# Shaping a nanobody against a KilA-N domain protein

The target is a KilA-N DNA-binding domain-containing protein from unclassified Candidatus Omnitrophota: MLREDKVIEKIIMKDGKLAISAKDLAGLYKVDESTVVGVIEQKENDFPADFAIKDRDGYFLTESGVAIMLSFLNSDYIAQVNIMALRIFRRIRELFSEYDNGLSAKMIELERKIDGSKDMTSKH

The starting nanobody is: DVQLQASGGGSVQAGGSLRLSCVASQNLSRFFIVGWYRQVPGSQRERVALIDVQRIIYAGSVEGRFTISRDNAKNSIYLQMNNLKPEDSAVYYCRASRFVSYWGQGTQVTVSS

Predicted complex (target, then binder):
């Protein structure tokens, strides 16, 4: 069963954007990395160039790249992975794209429920 | 667990430049927010520059003079400080956050008239 913490741990910042590596996404989809890379590279797909980032470490899909992936790789399982991933991308963007004051207050409240003492020094 | 090592501070005359560096012990790409803050004795730590998931934010007093950047290949966060003023004198702390915040130990910047 796919867990949110397994998806969350794969999300990173690449070139100022939230992203997930093609390798990690393929792992979540339970397909080979070449399947995901193939979608990006196949010219007939016209995969938007700004929906993926390529560097020395391989391909990384932006939120938009993950969203469009379902148009090319469509199974019930992959659809469930994508829905979870996109919800998590949205939540991260909401939590970390508000101006600093509002985000700090929400983070302090969440960390008090779990272990919130560390965030007290990160106030603006 | 996560350690941030700040460096590059020092003493300069007004109008001078400094470049602060902050090296992370973990892959920098894991952090959603990176930034630089500063503190003078007796005051609260204030935000100087910050990169979040959508934009770069500067304090009004430094906008146009300071530039924050991150270099994931070197696991480093930088602050280029140009046209320094005596009011910029402070201890500068780097920050990196995923769901909790980690702070560097600080580096002193002193700008003399």
């Amino acid at each position: 069963m796919l867990r949110e913490d397994k998806v969350i741990e794969k999300i990173i910042m690449k070139d100022g954007k939230l992203a997930i590596s093609a390798k990690d996404l393929a792992g979540l989809y339970k397909v080979d990395e070449s399947t995901v890379v193939g979608v990006i590279e196949q010219k007939e797909n016209d995969f938007p160039a700004d929906f993926a980032i390529k560097d020395r470490d391989g391909y990384f899909l932006t939120e938009s790249g993950v969203a469009i992936m379902l148009s090319f790789l469509n199974s019930d399982y992959i659809a469930q992975v994508n829905i979870m991933a996109l919800r998590i991308f949205r939540r991260i963007r909401e939590l970390f794209s508000e101006y600093d004051n509002g985000l700090s207050a929400k983070m302090i409240e969440l960390e008090r429920k779990i272990d919130g003492s560390k965030d007290m020094t990160s106030k603006h | 667990d996560v350690q941030l090592q700040a460096s590059g501070g020092g003493s300069v005359q007004a109008g001078g430049s400094l470049r602060l560096s902050c090296v992370a012990s973990q892959n920098l790409s894991r952090f959603f927010i990176v930034g630089w803050y500063r503190q003078v004795p007796g005051s609260q730590r204030e935000r100087v520059a910050l990169i979040d998931v959508q934009r770069i934010i500067y304090a009004g007093s430094v906008e146009g003079r300071f530039t924050i950047s991150r270099d994931n290949a070197k696991n480093s966060i930088y602050l280029q400080m140009n046209n320094l003023k005596p009011e910029d004198s402070a201890v500068y702390y780097c920050r990196a956050s995923r769901f909790v915040s980690y702070w560097g130990q600080g580096t002193q910047v002193t700008v003399s008239s």

The site joins a target strand, around Ile12 and Met13, to helices carrying Ile8, Ile92 and Phe96. The nanobody hydrogen-bonds to exposed backbone and covers the hydrophobic surface with Phe32 (CDR1), Val53 (CDR2) and Phe99 (CDR3).

Numbering runs sequentially along each chain, without an antibody scheme. Every swap is in the binder, and each design is built on and compared with the best so far, the incumbent. All structures and outcomes here are computed, and none is measured.

## Arginine 30 to tryptophan, phenylalanine 31 to isoleucine, arginine 55 to proline

In CDR1, Arg30 hydrogen-bonds to the backbone of target Glu9, and Phe31 grazes target Met13. CDR2's Arg55 brushes target Ser97 and Tyr99. The design ranks far worse, and no reliable complex emerges. Losing the hydrogen bond or stiffening CDR2 with proline could be responsible.

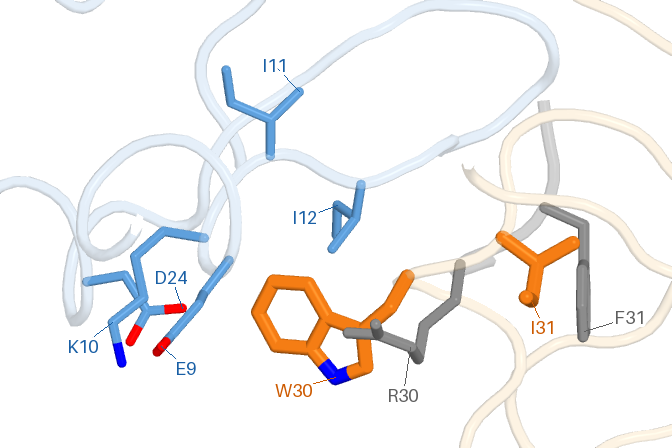
Arg30 to tryptophan and Phe31 to isoleucine near target Glu9 and Ile12, with old side chains gray, new ones orange and target residues blue. Dashes in these pictures mark polar contacts in a single prediction; a bond that most other predictions lack is treated as absent in the text.

## Valine 53 to serine

Val53 nestles among target Met13, Leu18, Arg93, Phe96 and Ser97. Serine is predicted to be very damaging. The binder's placement becomes uncertain, plausibly because a small hydroxyl side chain suits this largely greasy hollow poorly.

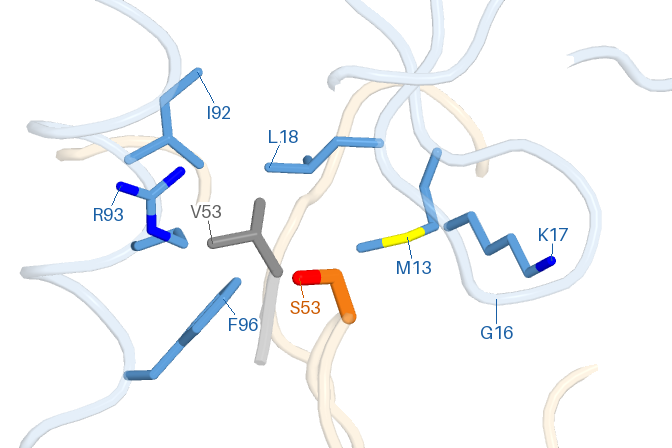
Val53 to serine among target Met13, Leu18, Arg93 and Phe96.

## Serine 29 to glutamate

Ser29, in CDR1, rests against target Ile12 and pairs its backbone with that of target Met13. The glutamate version is predicted to bind more tightly and becomes the incumbent. It keeps those contacts and adds a salt bridge to target Lys14, which probably outweighs repulsion from nearby target Asp55.

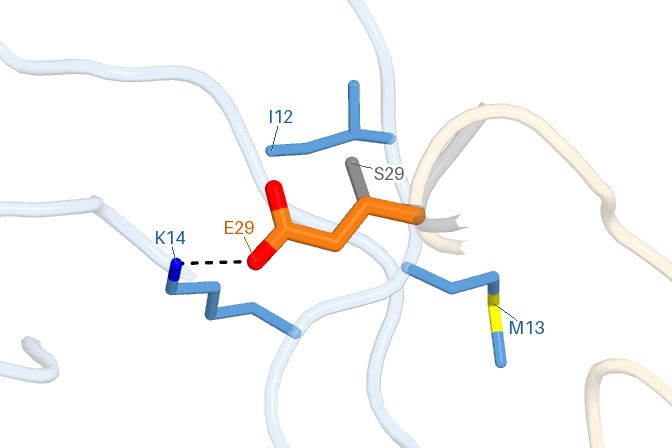
Ser29 to glutamate beside target Ile12, Met13 and Lys14.

## Glutamine 54 to glutamate

Gln54, in CDR2, lies against target Ser97. The predicted effect is strongly negative, so glutamine stays. With no dependable pose, there are no contacts to explain the loss.

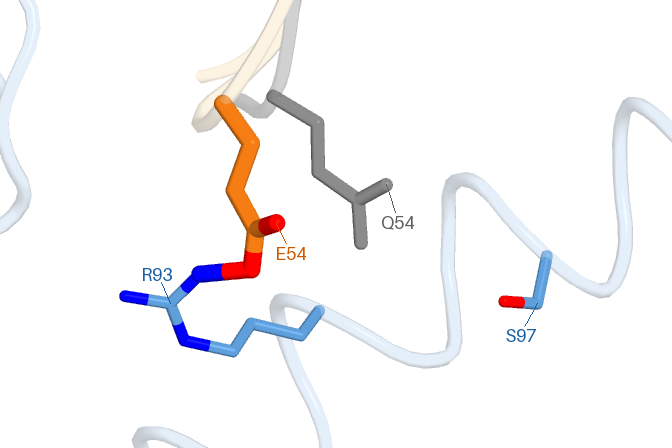
Gln54 to glutamate near target Arg93 and Ser97.

## Isoleucine 33 to arginine, glutamine 54 to glutamate, valine 100 to aspartate

CDR1's Ile33 leans on target Phe96 and Gln54 on target Ser97, while CDR3's Val100 has no steady partner. This design ranks better, and all three swaps carry forward.

The binder shifts. Arg33 meets target Phe96, hydrogen-bonds to its backbone and forms a salt bridge with target Asp100. Glu54 finds the target's Gly16 backbone, Lys17 and a salt bridge with Arg93, despite nearing target Glu63. The binder's own Asp100 stays free, and its Asp52 releases target Ser97 and Glu98. Since Glu54 alone ranks far worse, its value seems to depend on the accompanying swaps.

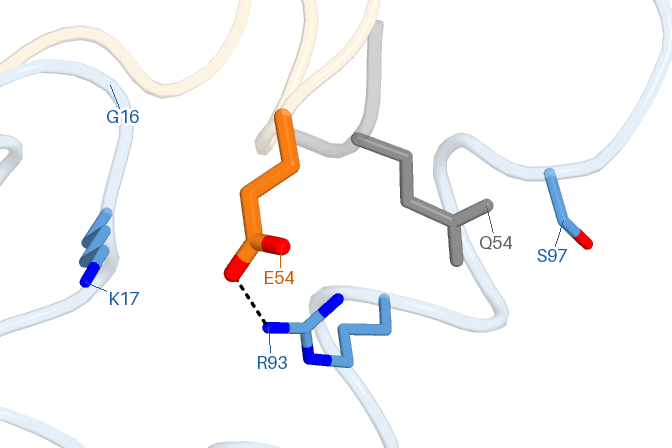
Gln54 to glutamate with target Gly16, Lys17, Arg93 and Ser97.

## Phenylalanine 31 to leucine

Phe31 only skims target Met13. The leucine design is expected to be a weaker binder. Leucine makes the same faint contact in a shifted pose, so the interface offers little explanation; perhaps the ring supports CDR1's shape.

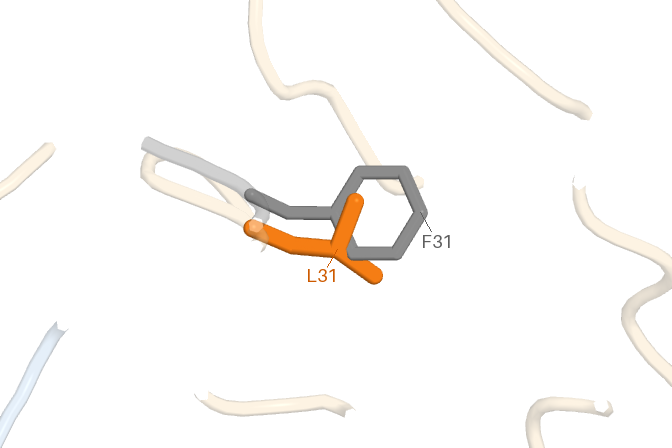
Phe31 to leucine, with the old binder overlaid on the new pose and no target residue near enough to draw.

## Glutamate 29 to serine, glutamate 54 to glycine, aspartate 100 to arginine

Glu29 and Glu54 pair with target Lys14 and Arg93, while binder Asp100 is unengaged. The design is predicted to bind more weakly. Backbone hydrogen bonds survive at 29 and 54, and Arg100 merely brushes target Gly116 and Ser117. The lost salt bridges are the likely cost, though no swap is isolated.

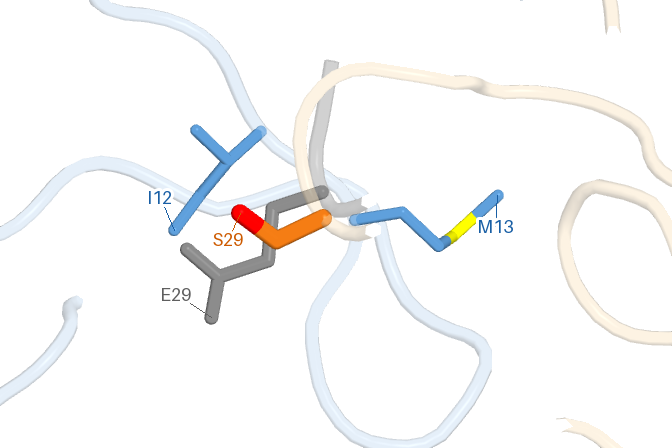
Glu29 to serine by target Ile12 and Met13, with the old binder overlaid on the new pose.

## Aspartate 52 to threonine, isoleucine 56 to threonine, isoleucine 57 to valine

Within CDR2, Asp52 lightly contacts target Met13, Gly16 and Phe96, and neither isoleucine has a lasting partner. The combination is predicted to be advantageous and becomes the incumbent. Thr52 hydrogen-bonds to the backbone of target Phe96, Thr56 stays free, and Val57 grazes target Asp100. The new bond is a plausible contributor, but the credit belongs to the set.

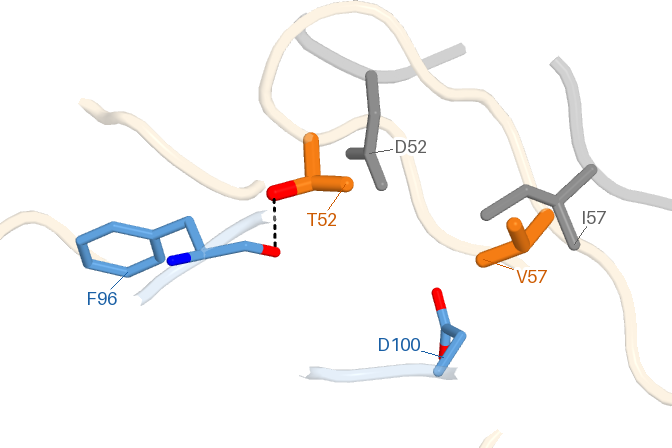
Asp52 to threonine and Ile57 to valine near target Phe96 and Asp100.

## Threonine 52 to methionine, arginine 55 to asparagine, phenylalanine 99 to arginine

Thr52 and Arg55 bond to the target backbone at Phe96 and Ser97, and Phe99 covers target Ile8 and Ile92. A much weaker binder is expected. Both bonds vanish as the pose moves: Met52 lies along target Ser97 to Tyr99, and Arg99 leaves the isoleucines. Methionine's lack of a hydroxyl and arginine's poor match to a hydrophobic patch may both matter.

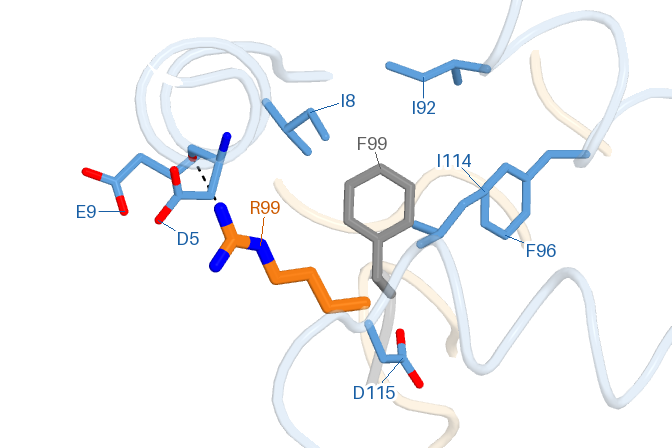
Phe99 to arginine with target Asp5, Ile8, Ile92 and Asp115.

## Arginine 30 to leucine, phenylalanine 31 to tyrosine, phenylalanine 32 to methionine

Arg30 holds the backbone of target Glu9, Phe31 borders target Met13, and Phe32 sits among target Ile11, Met13, Leu18, Ile92 and Phe96. The design ranks far worse and cannot be placed with confidence. Removing the central ring and a hydrogen-bond donor together probably undermines CDR1's grip.

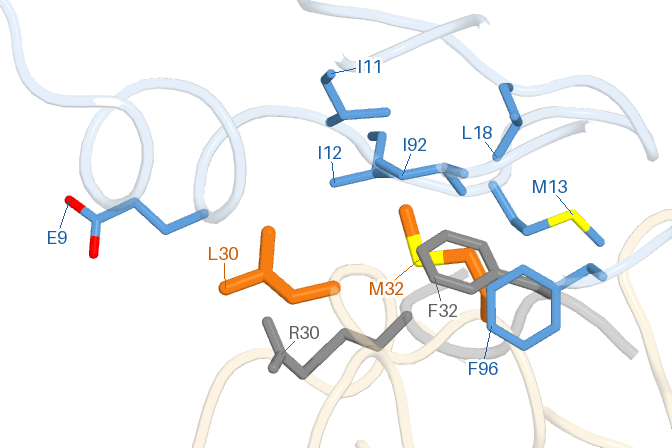
Phe32 to methionine and Arg30 to leucine with target Glu9, Ile11, Leu18 and Phe96.

## Arginine 33 to glutamine

In the incumbent, Arg33 now lies across target Phe96 and Tyr99. Glutamine is predicted to be tolerated, without gain, so arginine stays. The pose adjusts and Gln33 still meets target Phe96, suggesting that the charge is dispensable.

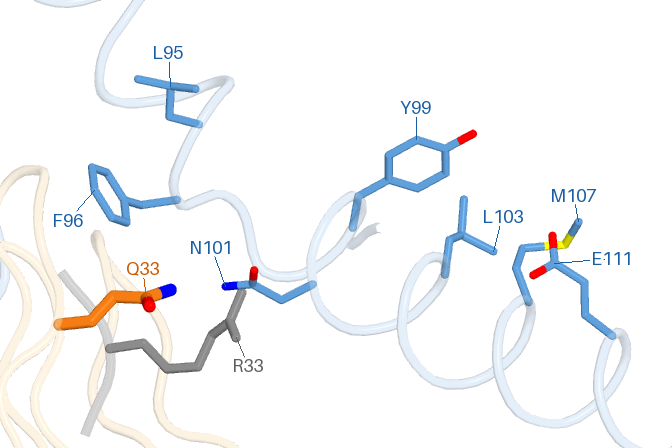
Arg33 to glutamine beside target Phe96 and Tyr99.

## Phenylalanine 32 to alanine, leucine 50 to histidine, arginine 95 to glutamate

Phe32 fills the hydrophobic centre, while CDR2's Leu50 presses on target Tyr99 and CDR3's Arg95 just reaches it. These swaps are predicted to be severely damaging. The binder adopts a different pose, with Ala32 by target Phe96 and Tyr99 and the other two disengaged. Alanine presumably cannot fill the ring's space, although the other swaps may contribute.

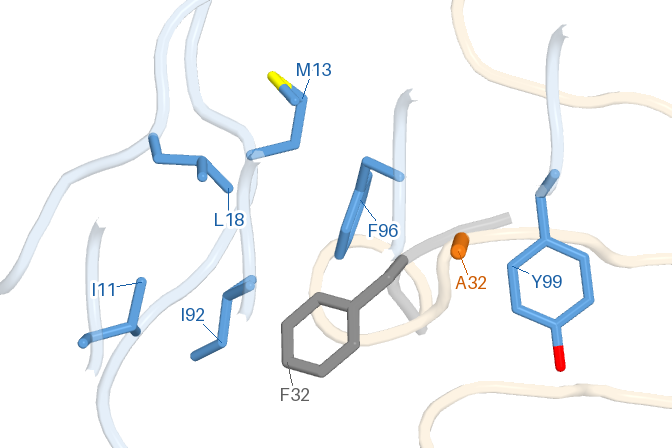
Phe32 to alanine with target Ile11, Leu18, Ile92, Phe96 and Tyr99.

## Leucine 50 to methionine

Leu50 abuts target Tyr99. Methionine ranks about the same and is not kept. In a shifted pose it only grazes target Asp100, while binder Phe99 gains target Phe96. The leucine contact appears either minor or compensated.

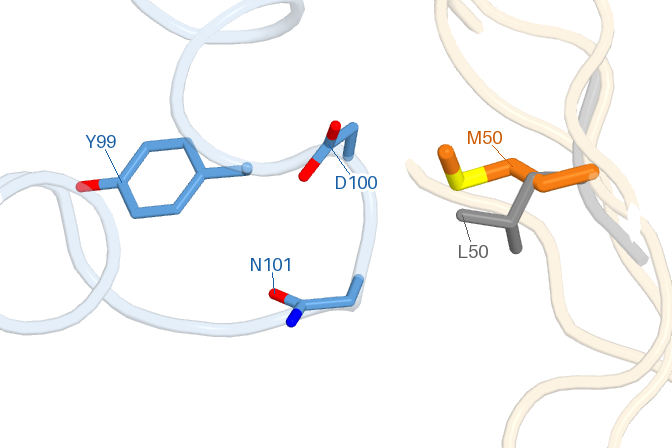
Leu50 to methionine near target Tyr99, Asp100 and Asn101.

## Threonine 52 to serine

Thr52 hydrogen-bonds to the backbone of target Phe96. The predicted effect of serine is negative. It bonds to target Asp100 instead, so threonine's methyl group may help aim the hydroxyl at the backbone.

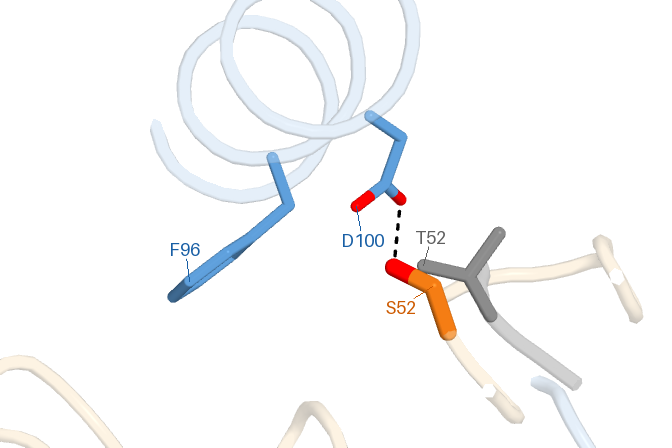
Thr52 to serine with target Phe96 and Asp100.

## Arginine 33 to leucine

Arg33 spans the rings of target Phe96 and Tyr99. Predicted binding is essentially unchanged with leucine, and the incumbent stands. Leucine reaches both rings in a shifted pose; as with glutamine, covering target Phe96 seems sufficient.

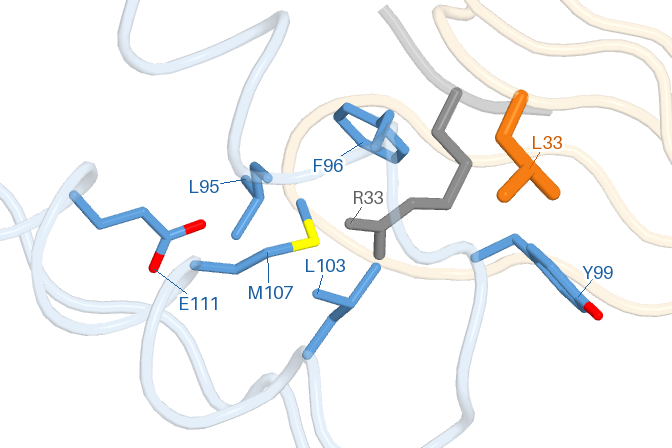
Arg33 to leucine beside target Phe96 and Tyr99.

## Glutamate 29 to lysine, phenylalanine 99 to leucine, serine 101 to proline

Glu29 pairs with target Lys14, Phe99 rests on target Ile8 and Ile92, and CDR3's Ser101 has no steady partner. The design is predicted to bind far more weakly. Lys29 keeps the backbone pairing but loses the salt bridge, and Leu99 moves to target Asp115. Either loss could matter, and Pro101, though unengaged, may distort the loop.

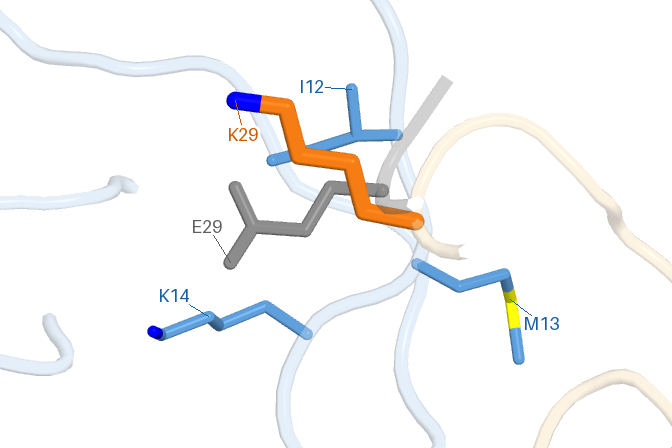
Glu29 to lysine beside target Ile12, Met13 and Lys14.

## The resulting nanobody

The best design is the one that introduces Thr52: DVQLQASGGGSVQAGGSLRLSCVASQNLERFFRVGWYRQVPGSQRERVALITVERTVYAGSVEGRFTISRDNAKNSIYLQMNNLKPEDSAVYYCRASRFDSYWGQGTQVTVSS

It carries Glu29, Arg33, Thr52, Glu54, Thr56, Val57 and Asp100. It ranks far better than the start, with a moderately confident predicted interface.

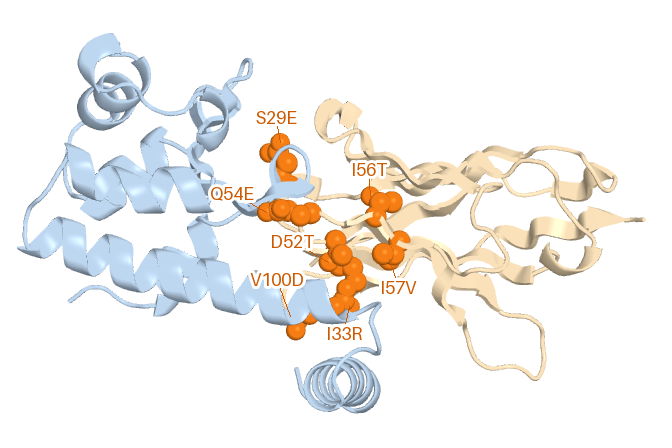
The final complex, with the target pale blue, the binder pale orange and changed side chains as orange spheres.

## What this target wants

The predictions favor a hydrophobic core: aromatic rings at binder positions 32 and 99 against target Ile8, Ile11, Ile92 and Phe96, and valine at 53 against target Met13 and Leu18. Only Val53 is tested alone; the case for the rings rests on combined swaps.

Around that core, they favor hydrogen bonds to target backbone, from Thr52 and probably Arg30 and the untested Arg98. Glutamate suits position 29, opposite target Lys14, and reaches target Arg93 from 54, though there it ranks better only with accompanying swaps. Position 31 prefers phenylalanine to leucine, whereas 33 accepts arginine, glutamine or leucine, and 50 accepts leucine or methionine.

The predictions argue against making the core smaller or more polar, removing the acids that face the target's basic residues, and trimming Thr52 to serine.